The target is the gamma subunit of glutaconyl-CoA decarboxylase from Eubacteriales.

Target sequence: MKSYTITVNGNVYEVTVEENKNGAPAAPKAAPKAPVKAAPKAAPKVAGAQGSVKVVAPMPGKILTVKTSEGAAVKRGQVLFILEAMKMENEIVAPQDGTIVSVDVAAGDNVEAGNTLATLN

Starting binder, an 81-residue minibinder: SHITATFNFPPEVARELLKYLERMVKVSGDPKKLKKVVEEAMKFVLKASKKAKDPDLKQGYMGFAGVLWQILRDIEAEASQ

A model of the two together, with the target as the first chain:
């Protein structure tokens, strides 16, 4: 049994999904959680305590448009990709201000939830 | 495994999401009905994300959609056995 506790404006809901005993729930989830700092030693412009920030796909879909490039300065909320999911064009935005270090997908690519689309510092 | 997510949204969007969440709780024992409610909620919140101008709201709505997708994935995994 998997459960989700979802709180919206202080209102708490618990949604449960029954699960057969087919083994442990193995797949790590791609939860859209509060920003979790990762500190990989990708090539930051400055060595230091700051790690790369990953921009990930929140759900599976197809990349329709790439609106950013390596070296681009971006602001929090700036649209970086258009992802086709649920028959809709969805805007994937920068989670924070920074500079794009890598772009890991191209237009036309199919992605899974949790796939890295870009990294920034 | 237990997933916890907390969101604060404007009242008009929150009111609709709360209706979806109540429906999800009511039908959680019926995977077919639950899937339908989750898909409807996903479409609603994705539209809200596209319209939002505030970066925090836009990301919050997309984050909510991601949680709904995880629920949908789990429903489909249970149905496939």
């Amino acid at each position: 049994m998997k459960s989700y506790t979802i709180t919206v404006n202080g209102n708490v809901y618990e949604v449960t999904v029954e699960e057969n005993k087919n083994g442990a729930p193995a797949a790590p989830k791609a939860a859209p959680k509060a920003p979790v700092k990762a500190a990989p030693k990708a090539a930051p412009k400055v060595a230091g305590a700051q790690g790369s920030v990953k921009v990930v796909a929140p759900m599976p879909g197809k990349i329709l448009t790439v609106k950013t490039s390596e070296g681009a300065a971006v602001k929090r909320g700036q649209v970086l990709f258009i992802l086709e999911a649920m028959k809709m064009e969805n805007e994937i935005v920068a989670p924070q201000d920074g500079t794009i270090v890598s772009v890991d997908v191209a237009a036309g690519d199919n992605v899974e939830a949790g796939n890295t689309l870009a990294t920034l510092n | 495994s237990h997933i916890t997510a907390t969101f604060n949204f404007p009242p008009e969007v929150a009111r609709e999401l709360l209706k979806y969440l109540e429906r999800m709780v009511k039908v959680s024992g019926d995977p077919k009905k639950l899937k339908k409610v989750v898909e409807e909620a996903m479409k609603f919140v994705l539209k809200a994300s596209k319209k939002a101008k505030d970066p925090d709201l836009k990301q919050g709505y997309m984050g909510f959609a991601g949680v709904l997708w995880q629920i949908l994935r789990d429903i489909e995994a249970e149905a496939s056995q």

The structures and the changes in binding described here are what a computational model predicts; none of them has been observed in an experiment.

The first mutant carries p.Lys43Phe and p.Arg73Leu, and its grip on the target is predicted to neither tighten nor loosen, so the starting design remains the baseline. Binder residue 43 sits on helix 2, where the lysine lies against the target's Met86. The phenylalanine moves over to Met88 instead. Residue 73, on helix 3, has no lasting contact with the target in either form. One hydrophobic contact replaces another of similar kind, which probably explains the level result.

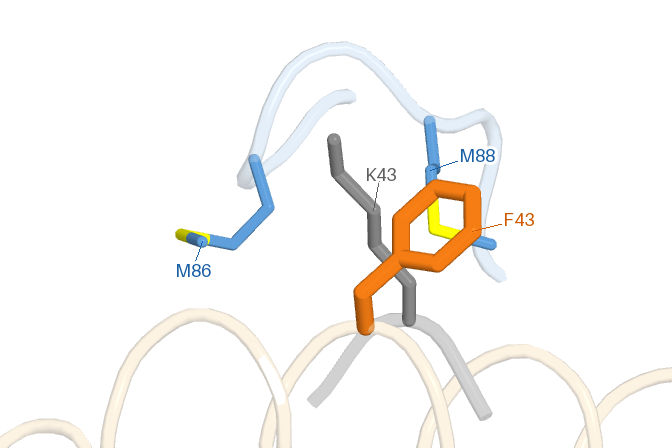
Close-up of p.Lys43Phe, with the old side chain in gray, the new one in orange and the target's Met86 and Met88 in blue. The close-ups each come from a single predicted structure, whose polar contacts are dashed; only those that persist from model to model count as bonds in the text.

The next mutant combines p.Met42Glu on helix 2 with p.Glu78Gln near the end of helix 3. This sequence is predicted to bind the target more loosely, and the baseline is kept. In the baseline, the binder's Met42 packs against the target's Met59 and Met86, while Glu78 lies uncomfortably near another acid, the target's Glu19. Neither new side chain is placed with confidence, so its contacts cannot be read. A likely reason for the loss is that Glu42 brings a charge to a greasy patch of methionines.

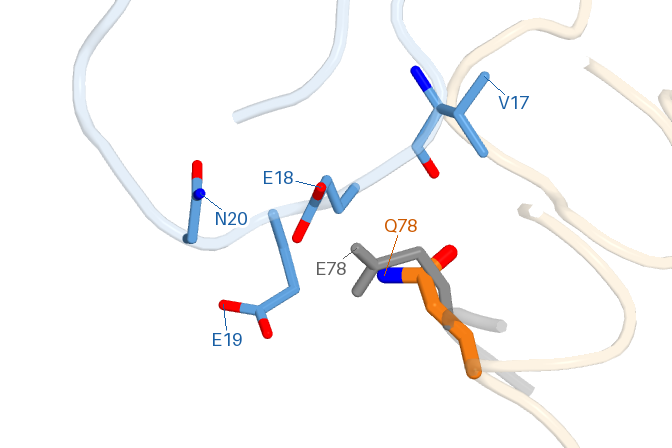
Close-up of p.Glu78Gln near the target's Val17, Glu18, Glu19 and Asn20.

Another mutant pairs p.Asp74Ile with p.Glu78Lys, both on helix 3. Per the model, the pair probably does not alter affinity for the target, and the baseline stands. The binder's Asp74 forms a salt bridge with the target's Lys2, hydrogen-bonds to Tyr4 and packs on Val17. Ile74 gives up the polar links but still packs on Tyr4 and Val17. Lys78 only grazes Glu18, and the whole pose shifts. Perhaps the isoleucine's hydrophobic packing makes up for the lost salt bridge, though the shift blurs the comparison.

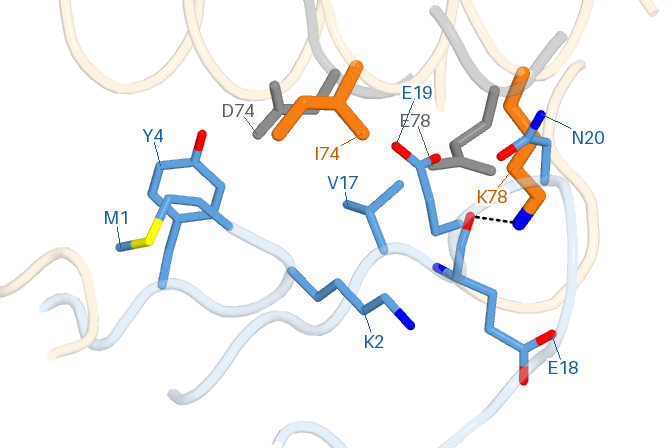
Close-up of p.Asp74Ile and p.Glu78Lys, with the target's Met1, Lys2, Tyr4, Val17, Glu18, Glu19 and Asn20.

Two more helix 3 edits come together in the mutant with p.Gln59Ile and p.Gln70Arg. The combination is a predicted gain for binding, and it becomes the new baseline. Gln59 packs on the target's Val93 and Pro95 and hydrogen-bonds to the backbone of Ala94. Ile59 loses that bond, keeps both packing contacts and adds Arg76. At position 70, the binder's backbone hydrogen bond to Tyr4 and the packing on that ring both persist. A hydrophobic side chain plausibly suits Val93 and Pro95 better than an amide, but the arginine could also contribute.

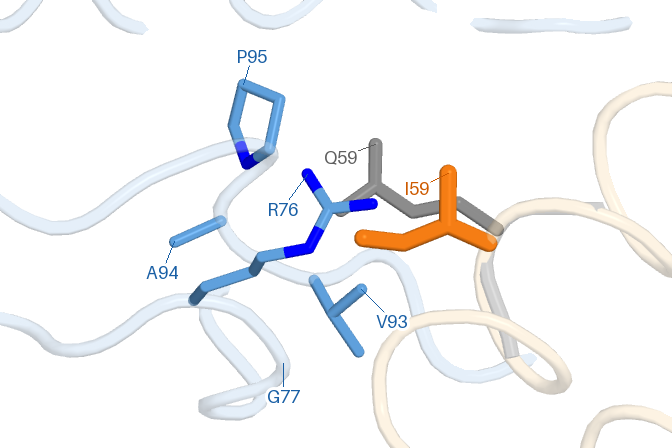
Close-up of p.Gln59Ile beside the target's Arg76, Gly77, Val93, Ala94 and Pro95.

On this baseline, the following mutant adds p.Ile3Glu in strand 1 and p.Gly66Ala on helix 3. The pair appears beneficial to binding in the model, and both edits are carried forward. Residue 3 pairs backbone to backbone with the target's Ser3 and Thr5 and packs on Tyr4, and the glutamate does all of this just as the isoleucine did. Gly66 merely brushes Pro58 and Met59, whereas Ala66 packs on Pro58. That small added hydrophobic contact may help, but the two edits are never separated.

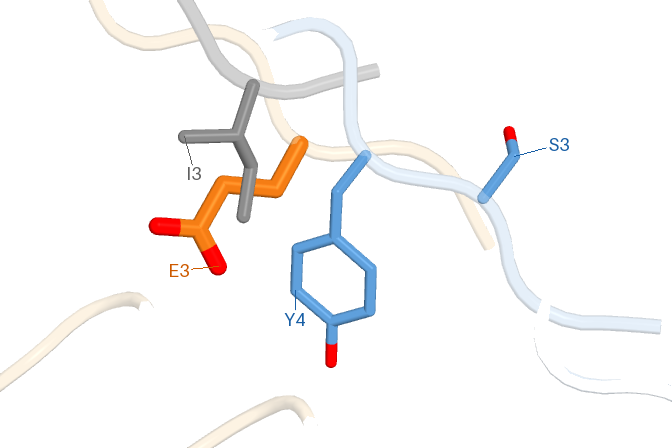
Close-up of p.Ile3Glu in the binder's strand, next to the target's Ser3 and Tyr4.

The mutant with p.Ser1Gln and p.Leu18Met comes next. Its grip on the target is predicted to loosen, and the baseline is unchanged. Residue 1, in the loop before the strand, keeps its backbone pairing with the target's Ser3, and the longer glutamine also packs on Lys2. Met18, on helix 1, touches the same target residues as Leu18 did: Val8, Asn11 and Tyr13. The contacts at the edited positions therefore do not explain the drop.

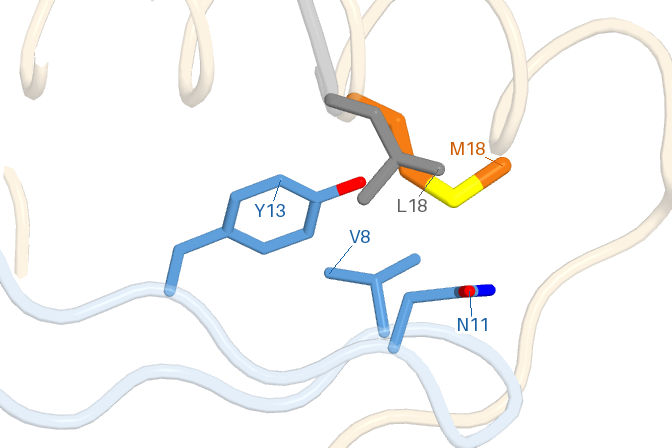
Close-up of p.Leu18Met on helix 1, with the target's Val8, Asn11 and Tyr13.

A further mutant carries p.Lys26Met and p.Lys58Arg. The sequence is predicted to bind the target more loosely, so neither edit is kept. Residue 26, on helix 1, has no lasting contact with the target before or after. Lys58, on helix 3, makes a salt bridge with the target's Glu91 and packs on Glu91 and Val93. Arg58 keeps the positive charge and the salt bridge but loses the packing. That loss may matter, yet the first mutant also lost it at no predicted cost, so the contacts leave the cause open.

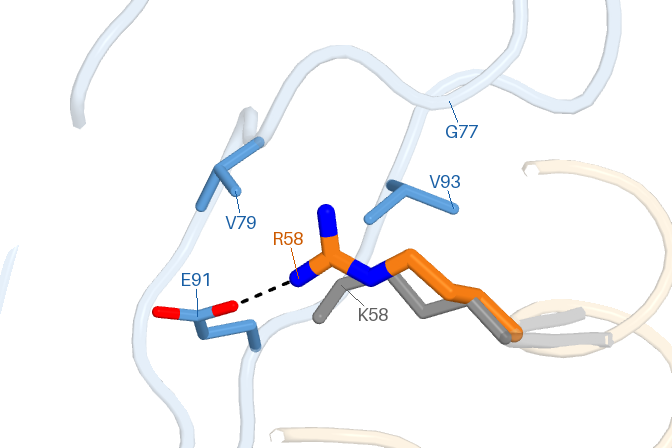
Close-up of p.Lys58Arg, with the target's Gly77, Val79, Glu91 and Val93.

The next mutant holds three edits: p.Lys19Arg, p.Gly29Ser and p.Pro55Val. Per the model, they probably do not alter affinity for the target, and the baseline carries on. Residue 19, on helix 1, stays clear of the target as either lysine or arginine. Residue 29, in a loop, just skims the target's Glu18 both times. On helix 3, Val55 packs on Arg76 and Gly77 exactly as Pro55 did. One nonpolar side chain stands in for another there, which fits the flat result.

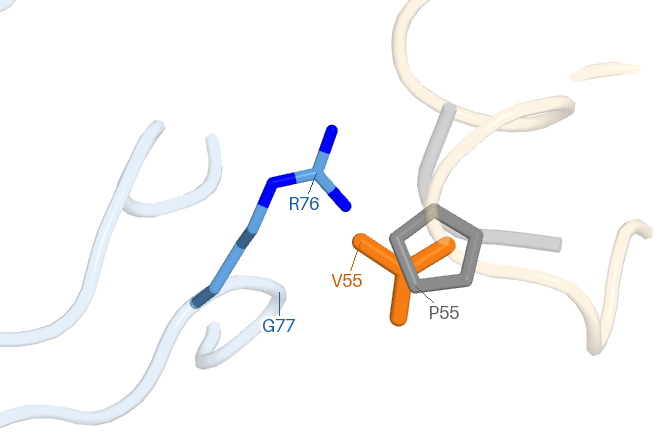
Close-up of p.Pro55Val against the target's Arg76 and Gly77.

Then p.Leu21Pro and p.Ile59Val are tried together. The pair is a large predicted loss for binding, and the baseline holds. Leu21, on helix 1, packs on the target's Ile6 and Tyr13, but Pro21 reaches only Tyr13. On helix 3, Ile59 packs on Arg76 and Val93, and the shorter valine keeps only Arg76. Proline also tends to disrupt a helix, so it is a reasonable suspect. The model does not apportion the blame between the two.

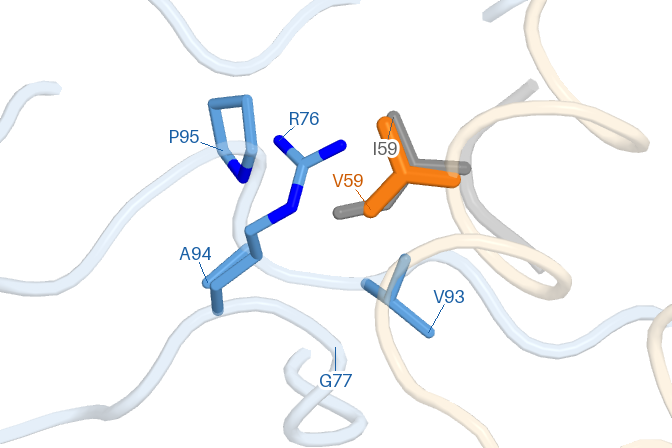
Close-up of p.Ile59Val, with the target's Arg76, Gly77, Val93, Ala94 and Pro95.

Two neighboring helix 3 positions change in the mutant with p.Asp56Gln and p.Lys58Tyr. The combination appears strongly detrimental to binding in the model, and the baseline remains. Asp56 has a salt bridge with the target's Arg76, and Gln56 has no lasting contact at all. Lys58 has its salt bridge with Glu91, while Tyr58 only skims Ile92 and Val93. Tyrosine carries no positive charge to pair with Glu91, which probably accounts for part of the damage.

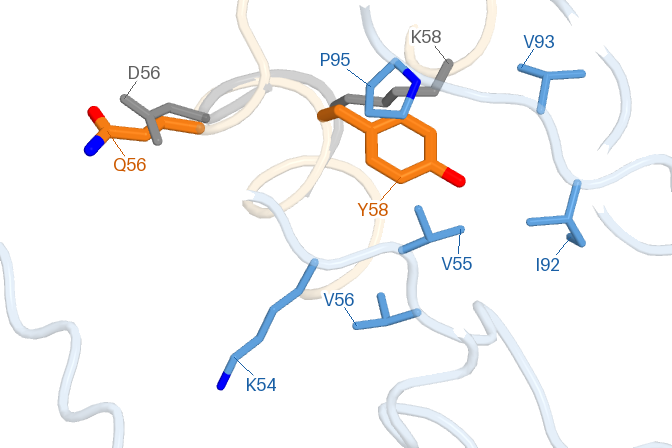
Close-up of p.Lys58Tyr and p.Asp56Gln, the old binder laid onto the new pose, with the target's Lys54, Val55, Val56, Ile92, Val93 and Pro95.

The mutant with p.Glu3Asp, p.Leu18Phe and p.Leu46Val follows. Its grip on the target is predicted to loosen greatly, and the baseline is retained. Asp3 keeps the strand pairing and the packing on the target's Tyr4, and Phe18 still packs on Val8, Asn11 and Tyr13. The visible change is on helix 2: Leu46 packs on Met59, Met86, Met88 and Asn90, but Val46 reaches only the last two. The smaller side chain probably fills the methionine patch less well, though the other edits may share the cost.

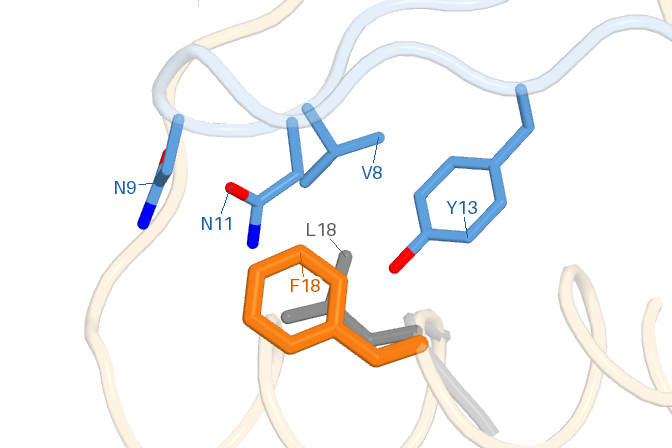
Close-up of p.Leu18Phe, with the target's Val8, Asn9, Asn11 and Tyr13.

In the next mutant, p.Ala5Thr in strand 1 accompanies p.Asp74Gln on helix 3. This sequence is predicted to bind the target more loosely, and the baseline stays put. Thr5 preserves the backbone pairing with the target's Thr5 and Thr7. Asp74 has a salt bridge with Lys2, a hydrogen bond to Tyr4 and packing on Lys2, Tyr4 and Val17, while Gln74 retains only the packing on Lys2 and Val17. The uncharged amide cannot form the salt bridge, a plausible reason for the drop, although the pose also shifts.

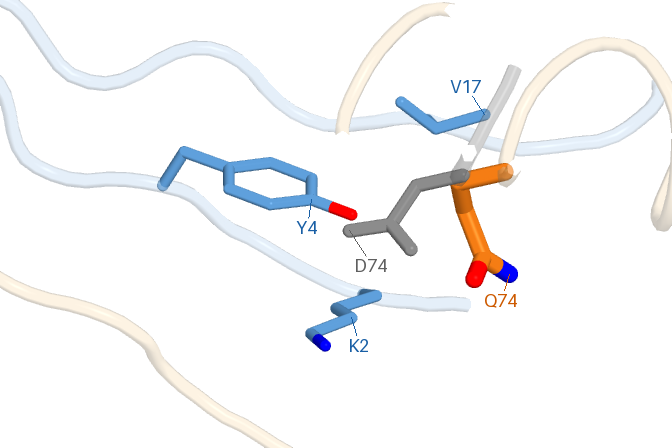
Close-up of p.Asp74Gln, with the target's Lys2, Tyr4 and Val17.

A mutant with p.Leu18Gln, p.Lys47Arg and p.Glu78Val is next. Per the model, this trio probably boosts affinity for the target, and it becomes the new baseline. Gln18 hydrogen-bonds to the backbone of the target's Val8 and still packs on Val8 and Tyr13, though it loses Asn11. On helix 2, Lys47 packs on Met88, whereas Arg47 hardly meets it. Val78 packs on Glu18, and the old glutamate's like charge beside Glu19 is gone. Relief of that repulsion and the new hydrogen bond are both plausible contributors, and nothing separates them.

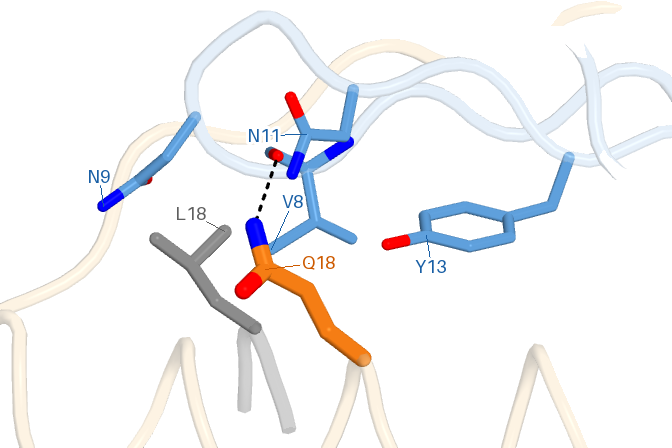
Close-up of p.Leu18Gln, with the target's Val8, Asn9, Asn11 and Tyr13.

Against this newer baseline, helix 3 receives p.Pro55Val, p.Asp56Gly and p.Gly63Glu. Together they are predicted to be binding-neutral, and the baseline does not change. Val55 again packs on the target's Arg76 and Gly77, as the proline does. Gly56 has no side chain to continue the salt bridge with Arg76 and only brushes that residue. Residue 63 has no lasting contact in either form. The salt bridge at position 56 therefore seems to be worth little here, unless another edit hides its cost.

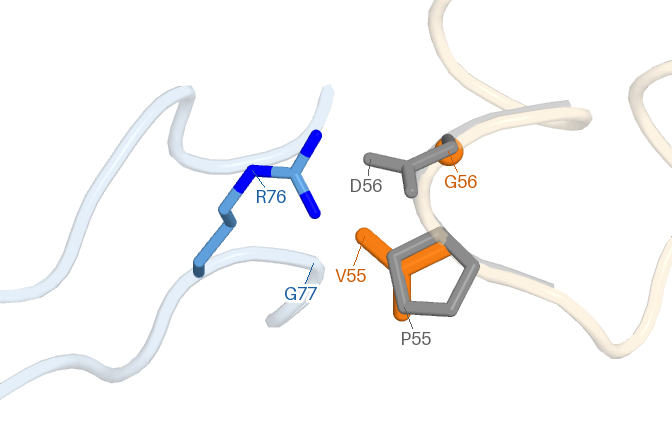
Close-up of p.Pro55Val and p.Asp56Gly, with the target's Arg76 and Gly77.

The mutant with p.Gly29Ser and p.Ser80Ala touches a loop and the far end of helix 3. The two edits appear inconsequential for binding in the model, so the baseline persists. Gly29 barely meets the target's Lys21, and Ser29 loses even that. Residue 80 has no lasting contact as serine or alanine. With so little interface at either position, there is little for these edits to disturb.

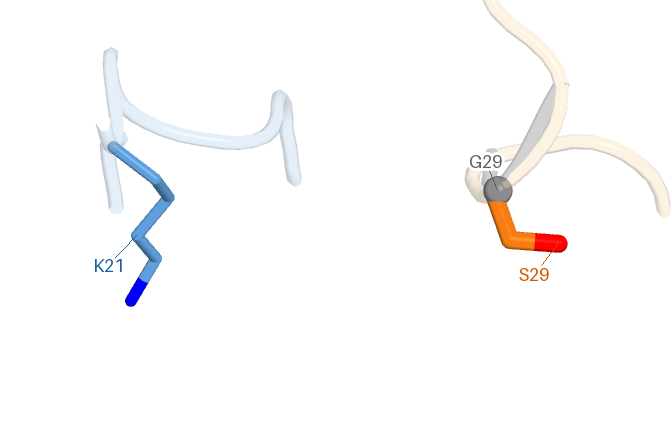
Close-up of p.Gly29Ser in the binder's loop, near the target's Lys21.

Another mutant joins p.Ala48Met on helix 2 with p.Gly63Glu on helix 3. Its grip on the target is predicted to neither tighten nor loosen, and the baseline is left alone. Neither position has a lasting contact with the target before or after the change. Even a long hydrophobic methionine has nothing to gain if it does not reach the target, which is probably the case here.

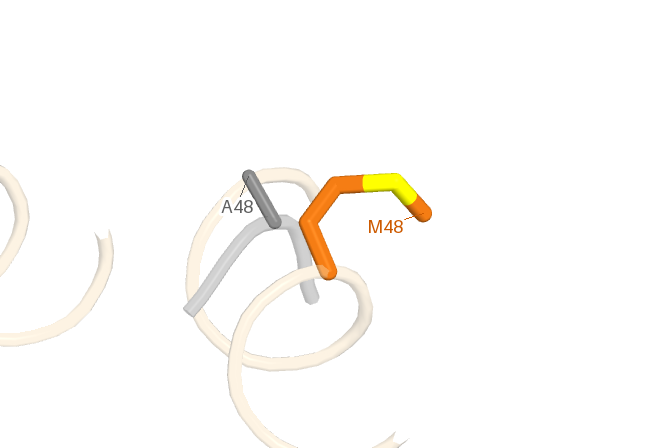
Close-up of p.Ala48Met, where no target residue is close enough to be drawn.

The mutant that follows contains p.Ala5Met, p.Leu46Thr and p.Asp56Gln. The sequence is predicted to bind the target far more loosely, and the baseline survives. Met5 keeps the backbone pairing in the strand. Gln56 swaps the salt bridge with the target's Arg76 for a glancing touch. Thr46 packs only on Met88 and hydrogen-bonds to Asn90, losing Leu46's packing on Met59, Met86 and Asn90. A small, partly polar side chain is probably a poor match for the methionines, though three edits share this result.

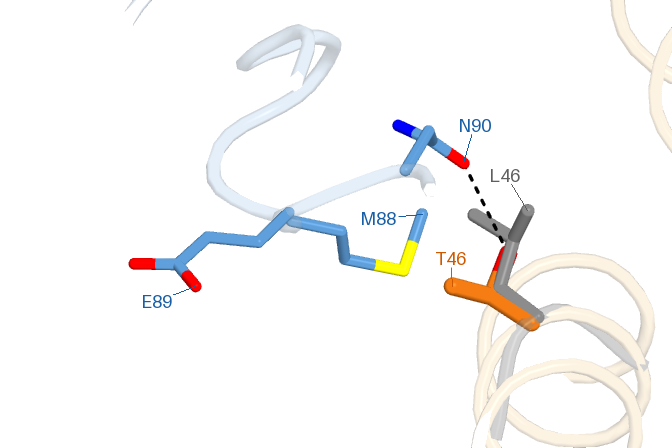
Close-up of p.Leu46Thr, the old binder laid onto the new pose, with the target's Met88, Glu89 and Asn90.

The mutant with p.Met42Ile and p.Ser80Ala revisits two positions. Per the model, it probably does not alter affinity for the target, and the baseline is not replaced. On helix 2, Met42 packs on the target's Met59 and Met86, while Ile42 keeps only Met86. Residue 80 again has no lasting contact. Isoleucine is still hydrophobic, which may be why the trimmed contact costs so little.

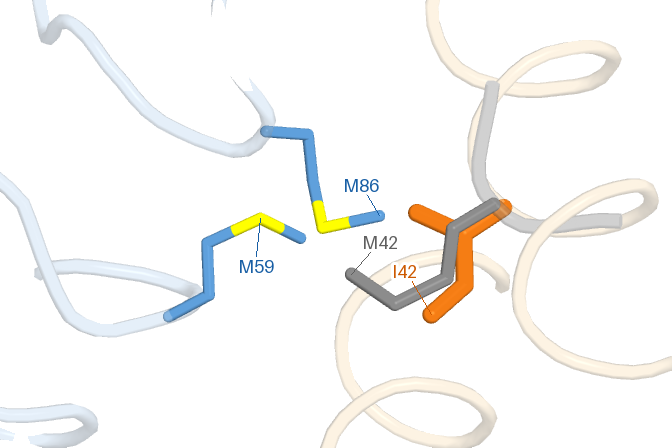
Close-up of p.Met42Ile, with the target's Met59 and Met86.

The best design overall is therefore the one that combines p.Ile3Glu, p.Leu18Gln, p.Lys47Arg, p.Gln59Ile, p.Gly66Ala, p.Gln70Arg and p.Glu78Val, and it is predicted to bind far better than the starting design.

Final binder sequence: SHETATFNFPPEVARELQKYLERMVKVSGDPKKLKKVVEEAMKFVLRASKKAKDPDLKIGYMGFAAVLWRILRDIEAVASQ

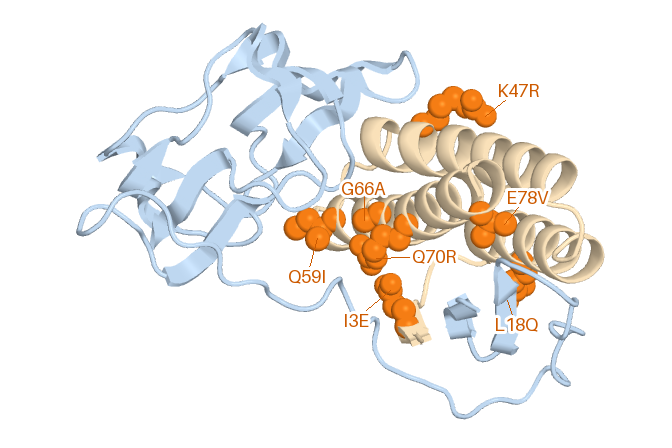
The whole final complex, with the target in pale blue, the binder in pale orange and the side chains that differ from the start as orange spheres.

Taken together, the predictions favor a binder that pairs its first strand with the target's edge strand, from Ser3 to Asn9, through backbone hydrogen bonds. Ala5 is best left alone there, since both mutants that replaced it did worse, though always with other edits present. On helix 2, positions 42 and 46 should stay hydrophobic to cover the target's Met59, Met86 and Met88. Leucine is the safest choice at 46, and a charge at 42 looks unwise.

On helix 3, position 58 seems to want lysine facing Glu91, and position 59 a full-sized hydrophobic such as isoleucine against Val93 and Pro95. Position 74 does well with aspartate near Lys2. Isoleucine may be tolerated there, but glutamine looks weaker. Position 78 lies near Glu18 and Glu19, so an acid is a doubtful choice, and valine is part of the best design. On helix 1, glutamine at 18 is favored over leucine, methionine or phenylalanine, and proline at 21 is best avoided.

Positions 29, 48, 63 and 80 offer little to gain, because they hardly meet the target. Most of these lessons rest on edits made together, so they are leads to test one at a time.